# Shaping a minibinder against archaeal HypA

The design we began with was a 94-residue minibinder that lay against two neighbouring surfaces of its target, the archaeal hydrogenase maturation factor HypA.

Target sequence: MHEWSLANGIVRTVLQEKEKNGASTIKIVEISVGEISQIDIETLRYALENIARGTPLENSEIRIDMERTELKCRTCGHIWNFEESKKYLEPVGEEGDNALHYLPESVSIFVKCPVCHGQDIEILGGSGVRVKKIIMEVED

Starting binder: VIIEVKVSESSLDKIMSVEEFKEGFKAIRKAMFKQLEEQSGGNGESVKEQREKLEKEFENFRFDDLSEDEVPEAARKFLRKLKEIFNEFLRKNQ

Co-folded model of the target and the binder:
Amino acid sequence: MHEWSLANGIVRTVLQEKEKNGASTIKIVEISVGEISQIDIETLRYALENIARGTPLENSEIRIDMERTELKCRTCGHIWNFEESKKYLEPVGEEGDNALHYLPESVSIFVKCPVCHGQDIEILGGSGVRVKKIIMEVED
Amino acid sequence: VIIEVKVSESSLDKIMSVEEFKEGFKAIRKAMFKQLEEQSGGNGESVKEQREKLEKEFENFRFDDLSEDEVPEAARKFLRKLKEIFNEFLRKNQ
């Protein structure tokens, strides 16, 4: 139930930011999901809506955007899109998808740089789930 | 007054629990051994050394003292060890 655990973390983060800023109302929560994580957005949304019930987030607008994941070879500096590397995951099938689902950083075990074939690979962005920004109302 | 709060990336990139790390750990183990089977072409003897090294790393990893704050660093260190073992295998079989 990875999406539900993520949803709990998101709600906790938003509520912490609400208290930190002294806000009365949460209006919009913008969430980013990295494509490499293999997260089911509709499952995440359903979990968020459920967990938000009875909290200040209950009536907020939840916006979820998919982010492309870019990889960088630390050996040669080449930058490419994770989608181009999906072929390296085919031999490991569902088990590789599960590894990335829980630990996106595991991509460096399976994937090689398309130029130099090195495996010292960095995720530049879009590796997980994060709260990008929150629109709040603060009373004067 | 309506305010916009941008949330720091560093505060959110670690939403993973120890239980979720354990699930990732299991998935990585299965994926790595499956990849070794594919690379061996069915010849278990050609990958025996690397399989034993990988099994030892998975057996020796300890979750008992791991707090959730430590999970990201523990995962990076563990993945680095696994990558080193797997890269050695690839070099020998190139």

The binder's first strand paired with the target strand running from K132 to V138. Its second and fourth helices rested on a largely helical stretch of the target, from V92 to F110, while its first helix approached target R130 and V131.

Every structure and binding outcome here is a prediction, with no affinity measurement behind it. Each variant was built from, and compared with, the best design so far, which we will call the template. Substitutions always refer to the binder.

## 1. K6L

With K6L, predicted binding was essentially unchanged. The lysine, in the loop after the binder's first strand, had only brushed target K132 and K133, and the leucine settled against K133. Removing a positive charge beside two lysines looks sensible, but so loose an encounter probably cost little to begin with. We kept the starting template.

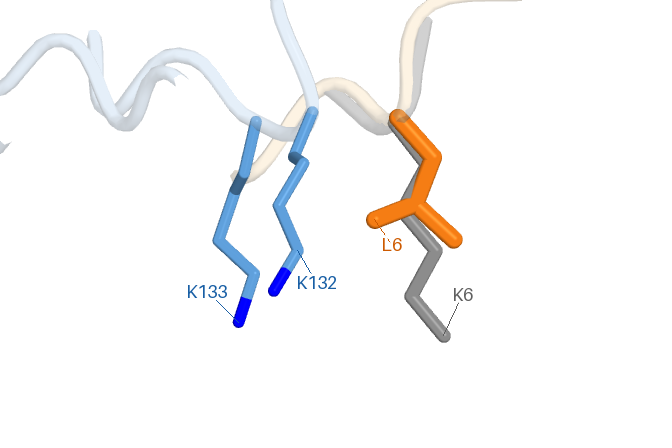
K6L beside target K132 and K133, with the old side chain in gray, the new one in orange and target residues in blue. The close-ups each come from a single predicted structure, whose polar contacts are dashed; only those that persist from model to model count as bonds in the text.

## 2. E20K

The charge reversal E20K also left predicted binding about where it was. In the second helix, the glutamate had hydrogen-bonded to target H2 and S5 and leaned on Y102. The lysine gave up those bonds and only grazed Y102. Exposed hydrogen bonds compete with water, which may be why these could be spared. The template stayed the same.

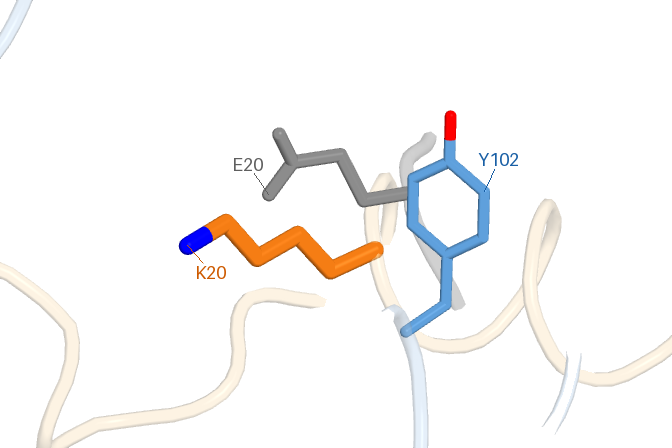
E20K near target Y102, with the old binder laid onto the new pose.

## 3. N87E

N87E made no real difference to predicted binding. Asparagine and glutamate alike only skimmed target Q119 from the fourth helix, so the added charge had no close partner. Elsewhere, binder I15 picked up a contact with target G9, but the substitution was not carried forward.

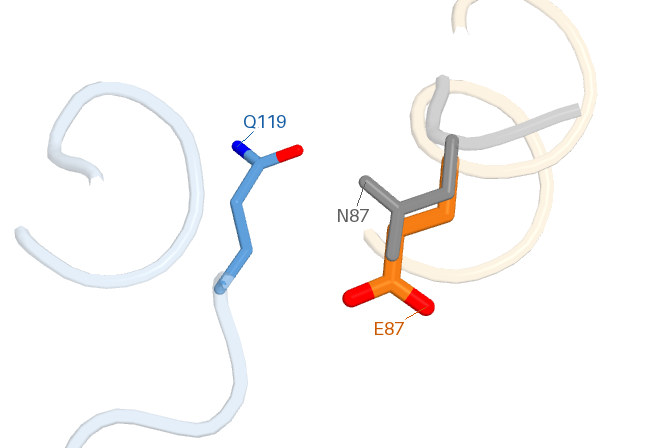
N87E next to target Q119.

## 4. I28Y

The I28Y variant was expected to be a weaker binder. From the second helix, the isoleucine had nestled against target A99, L103 and S106. The tyrosine kept S106 and reached I109, but let go of A99 and L103, and binder L79 lost its own contact with S106. The likely reading is that this largely nonpolar patch fitted a compact, branched side chain better than a long ring. We retained isoleucine.

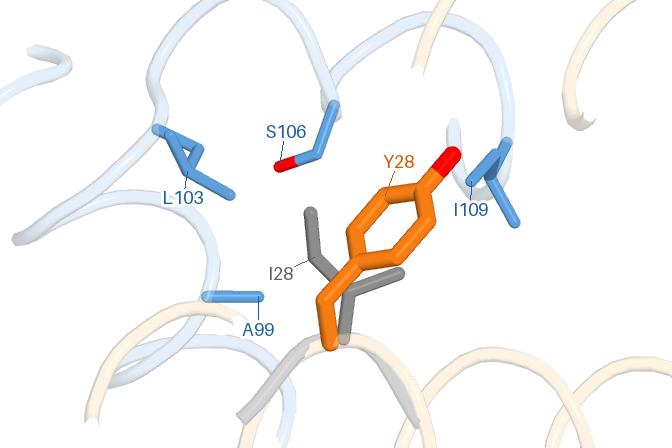
I28Y among target A99, L103, S106 and I109.

## 5. I28K

Predicted binding was far weaker with I28K. Where the isoleucine had sat on target A99, L103 and S106, we had no new contacts to read, because the complex could no longer be modelled with confidence. Burying a charge against nonpolar surface is generally costly. Together with the tyrosine result, this suggested that both shape and hydrophobicity mattered here, and I28 stayed.

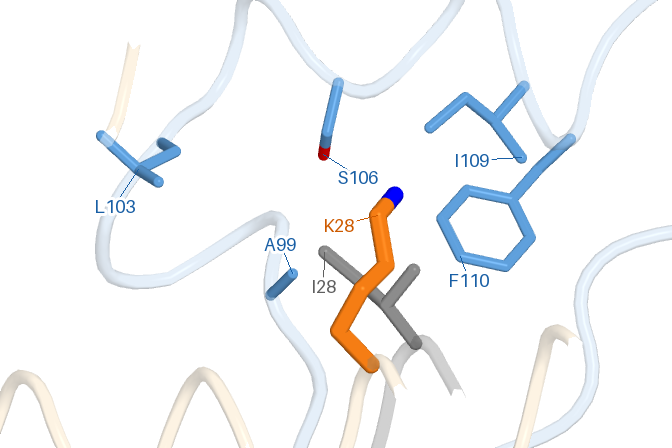
I28K with target A99, L103, S106, I109 and F110.

## 6. K30F+L90E

K30F+L90E was expected to bind about as well as the template. In the second helix, the phenylalanine rested on target E95 just as the lysine had. In the fourth, the leucine had hardly reached target Q119, while the glutamate formed a salt bridge with K112. That new charge pair came with no net gain, although the two substitutions could have offset each other. Neither was kept.

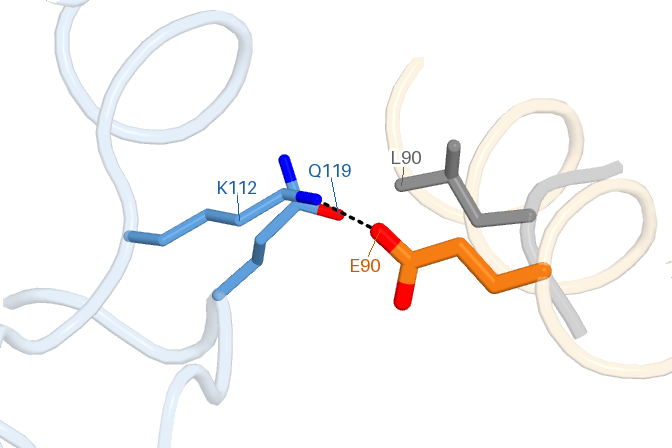
L90E near target K112 and Q119.

## 7. A31G+F86Y

Predicted binding held roughly level with A31G+F86Y. The alanine's methyl group, on the second helix, had lain against target E95 and F110, and glycine left only faint contact there. On the fourth helix, position 86 went from grazing target I109 to resting on Q119. Glycine usually destabilizes a helix, yet the pair was tolerated, and we could not separate their effects. The template was unchanged.

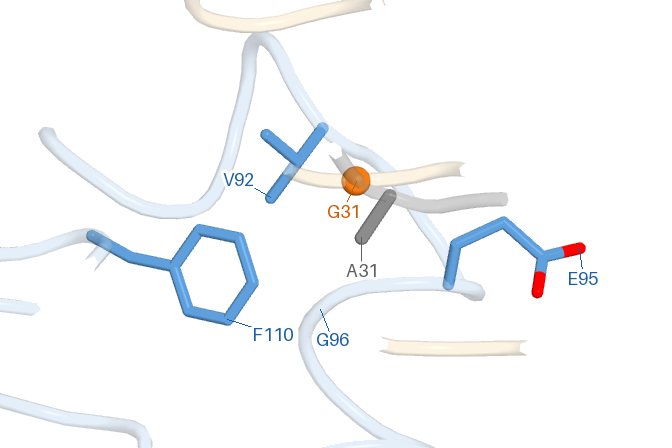
A31G facing target V92, E95, G96 and F110.

## 8. V1A

V1A had no appreciable effect on predicted binding. At the tip of the first strand, the alanine preserved the valine's main-chain hydrogen bond with target V138 and added one from its backbone to D140. This position seemed to work through its backbone, making the side chain a minor matter. We stayed with valine.

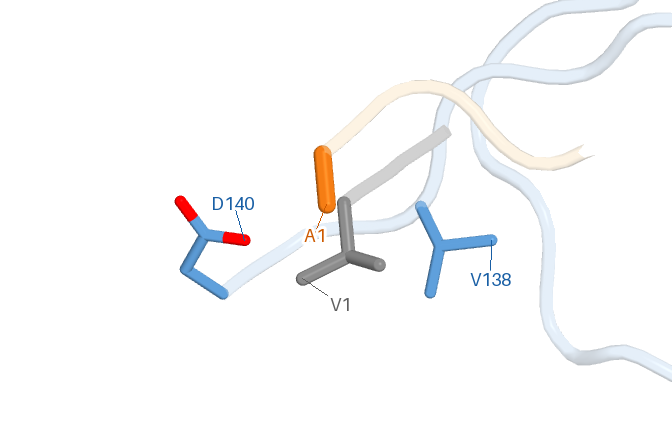
V1A alongside target V138 and D140.

## 9. F21L

The F21L variant was expected to be a stronger binder. Curiously, the phenylalanine in the second helix had rested on target L103, while the leucine scarcely reached it. The new contacts appeared elsewhere: binder F25 met L103, I15 met target I10, and L12 met target E105. Meanwhile, binder I28 lost target A99 and L79 lost E105. Perhaps the smaller side chain let its neighbours settle more favorably. F21L became the new template.

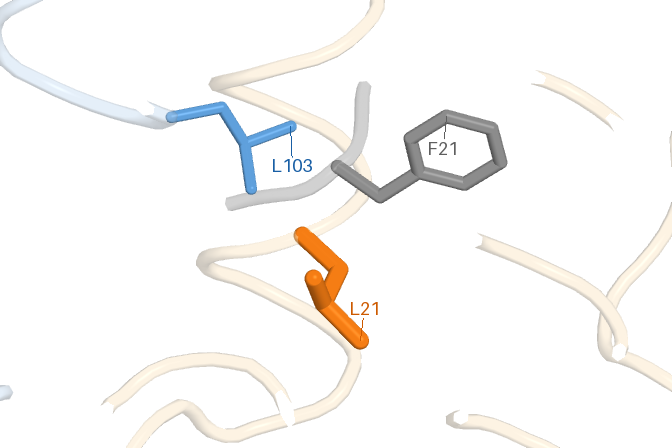
F21L beside target L103.

## 10. L79W

With L79W, predicted binding was weaker. The leucine in the fourth helix had contacted target S106, and the tryptophan spread across L103, E105, S106 and I109. But the binder also lost the contacts of L12 with target E105, I15 with I10, and M16 with L103. The large ring may have won its surface by displacing other parts of the binder, so we kept leucine.

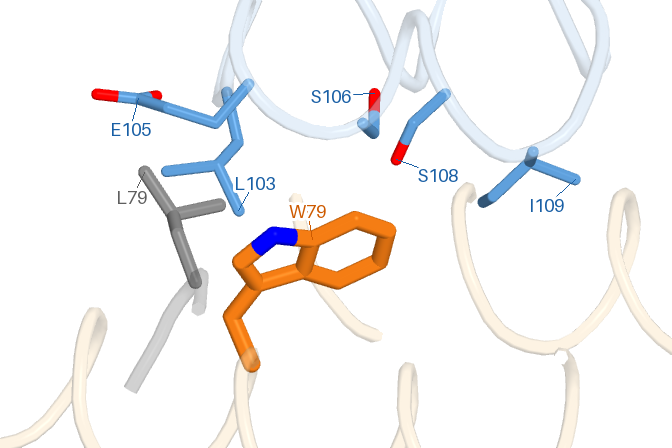
L79W against target L103, E105, S106, S108 and I109.

## 11. F25L+Q39V

F25L+Q39V, both in the second helix, gave weaker predicted binding. The phenylalanine had lain against target L103, which the shorter leucine only brushed. Position 39 had no lasting target contact with either side chain. Thinner cover over L103 is a plausible cause, but valine is also a poor helix former, and neither substitution was tested alone. Both were dropped.

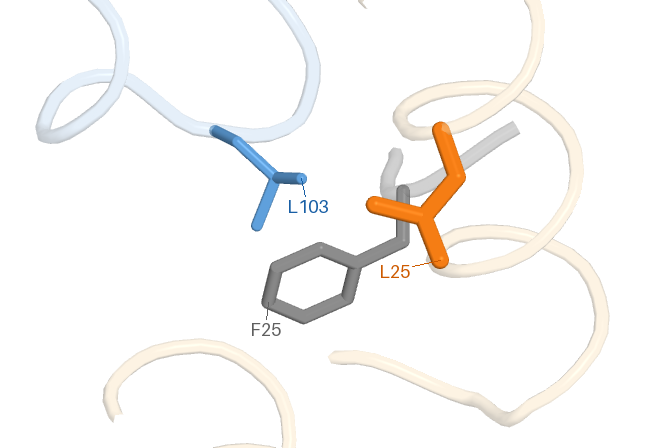
F25L beside target L103.

## 12. E38D

Conservative as it looks, E38D was expected to make a weaker binder. Both acids, in the second helix, made only glancing contact with target P91, so the local contacts did not explain the result. Farther away, binder K83 and N87 lost their hydrogen bonds to target Q119. Aspartate suits helices less well than glutamate, which could have had an indirect effect. E38 remained.

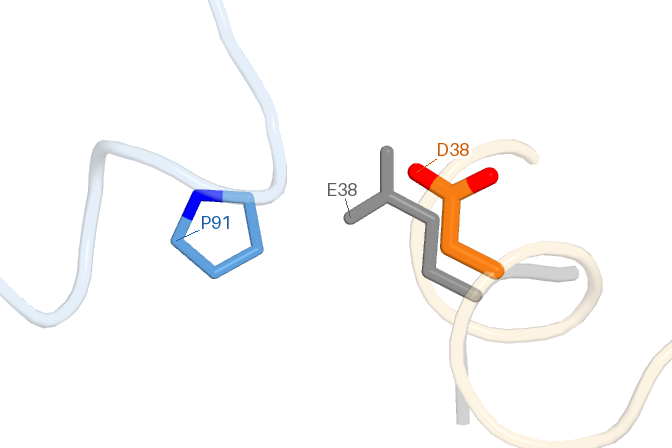
E38D near target P91, with the old binder laid onto the new pose.

## 13. K30A

Predicted binding barely moved with K30A. In this template the lysine only skimmed target E95, and the alanine sat against it. A lysine near a glutamate invites us to assume a useful attraction, but this second-helix position seemed to manage without the charge. The template still carried F21L alone.

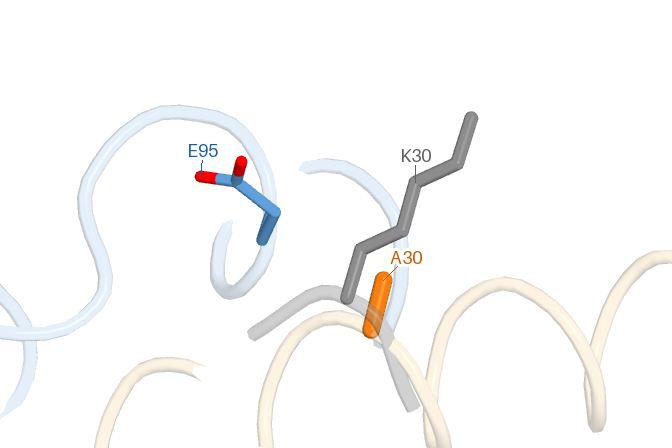
K30A next to target E95.

## 14. S11V

S11V led to weaker predicted binding. In the first helix, the valine kept the serine's main-chain hydrogen bond with target V129 and added contacts with G9, I10 and V129. However, binder I15 lost target I10, L12 lost E105, and E20 lost S5. The branched side chain may have crowded this corner and nudged the helix out of place. We kept serine.

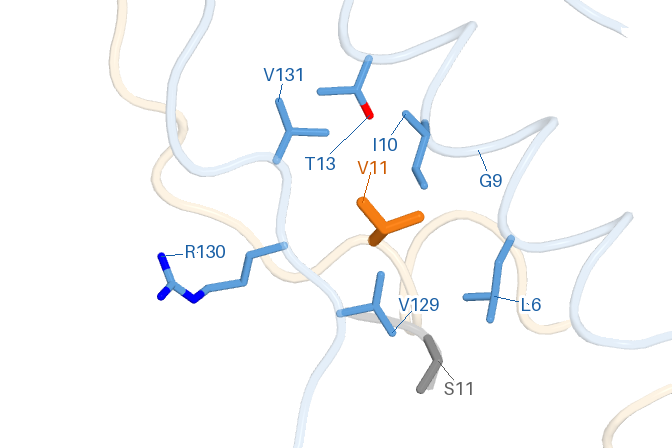
S11V among target G9, I10 and V129, with the old binder laid onto the new pose.

## 15. M32F

The M32F variant was also expected to be a weaker binder. From the second helix, the methionine had reached both target I109 and F110, whereas the phenylalanine held only I109. Contacts around the binder's first helix rearranged as well. A flexible chain can probably follow this hydrophobic surface in a way that a rigid ring cannot, and M32 stayed.

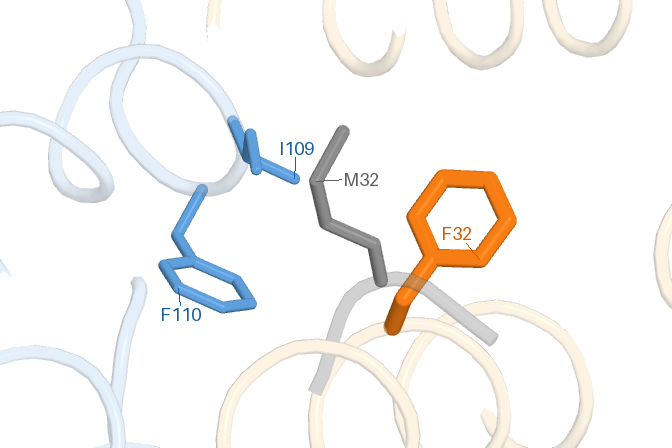
M32F against target I109 and F110.

## 16. E20A+L82V

For E20A+L82V, predicted binding was weaker. The alanine in the second helix traded the glutamate's hydrogen bond to target H2 and its contact with S5 for a contact with Y102. The valine in the fourth helix lost the leucine's light touch on target I109, and the binder's pose shifted. Since E20K had been tolerated, we might suspect L82V, but that was a different side chain on an earlier template, so the cause remained open. Neither substitution was adopted.

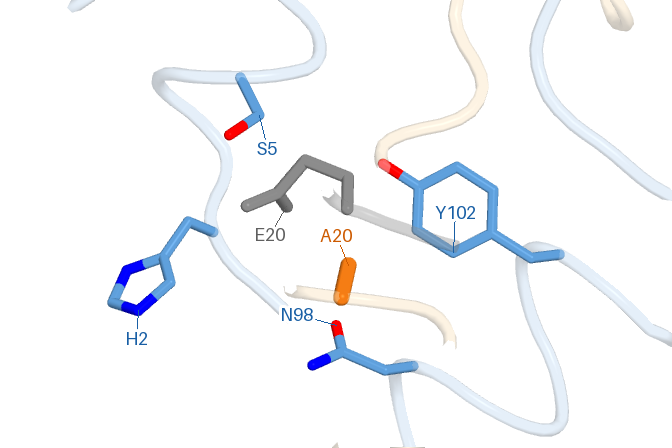
E20A with target H2, S5, N98 and Y102.

## 17. L12Q+L90Y

Predicted binding was stronger with L12Q+L90Y. In the first helix, L12 had rested on target E105, while the glutamine lay along R130 and hydrogen-bonded to the backbone of V131. In the fourth helix, L90 had just grazed target K112, while the tyrosine lay against K112 and Q119 and hydrogen-bonded to the backbone of I109.

Each new side chain thus combined surface contact with a bond to the target's main chain. That may have outweighed the losses, which included the bond from binder V7 to target K132, though we could not divide the credit between the two substitutions. Both entered the template.

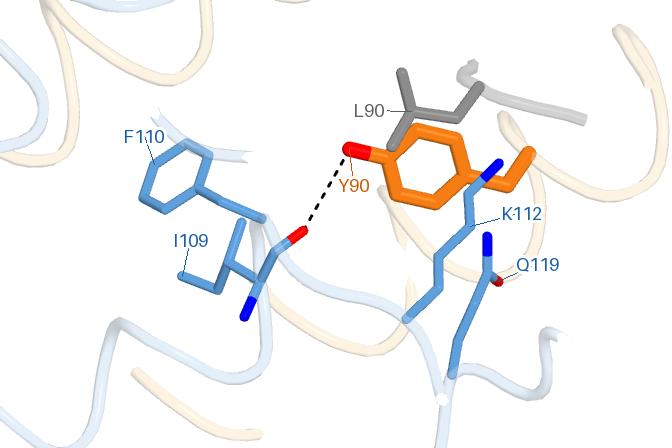
L90Y with target I109, F110, K112 and Q119.

## The design we ended with

The best design overall carried L12Q+F21L+L90Y. It was expected to be a far stronger binder than the starting design, and its interface was modelled with confidence.

Final binder: VIIEVKVSESSQDKIMSVEELKEGFKAIRKAMFKQLEEQSGGNGESVKEQREKLEKEFENFRFDDLSEDEVPEAARKFLRKLKEIFNEFYRKNQ

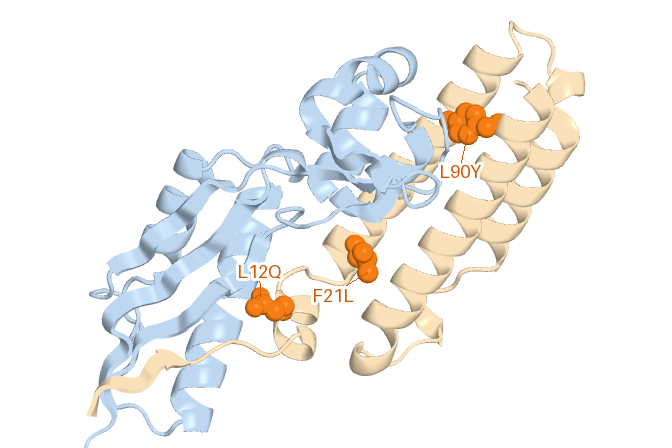
The final complex, with the target in pale blue, the binder in pale orange and the side chains that differ from the start as orange spheres.

## What this target wants from a binder

The predictions favored a closely fitted hydrophobic surface over target A99, L103, S106, I109 and F110. On the binder, that meant a compact, branched isoleucine at 28, a flexible methionine at 32, and leucine in preference to larger aromatics at 21 and 79. F25 covered L103, though its contribution was never isolated.

Around that centre, the models retained the strand pairing from binder V1, I3 and V5 to target V138, M136 and I134. They also favored Q12 and Y90 as a pair, both able to hydrogen-bond to the target's backbone. Positions 1, 6, 30 and 87 tolerated the substitutions tried.

What the predictions argued against most strongly was a positive charge at 28. They also disfavored bulky rings at 28, 32 and 79, valine at 11 and aspartate at 38. On this target, extra contacts at one position did not reliably mean stronger predicted binding, and a side chain was best judged by how well the rest of the interface fitted around it.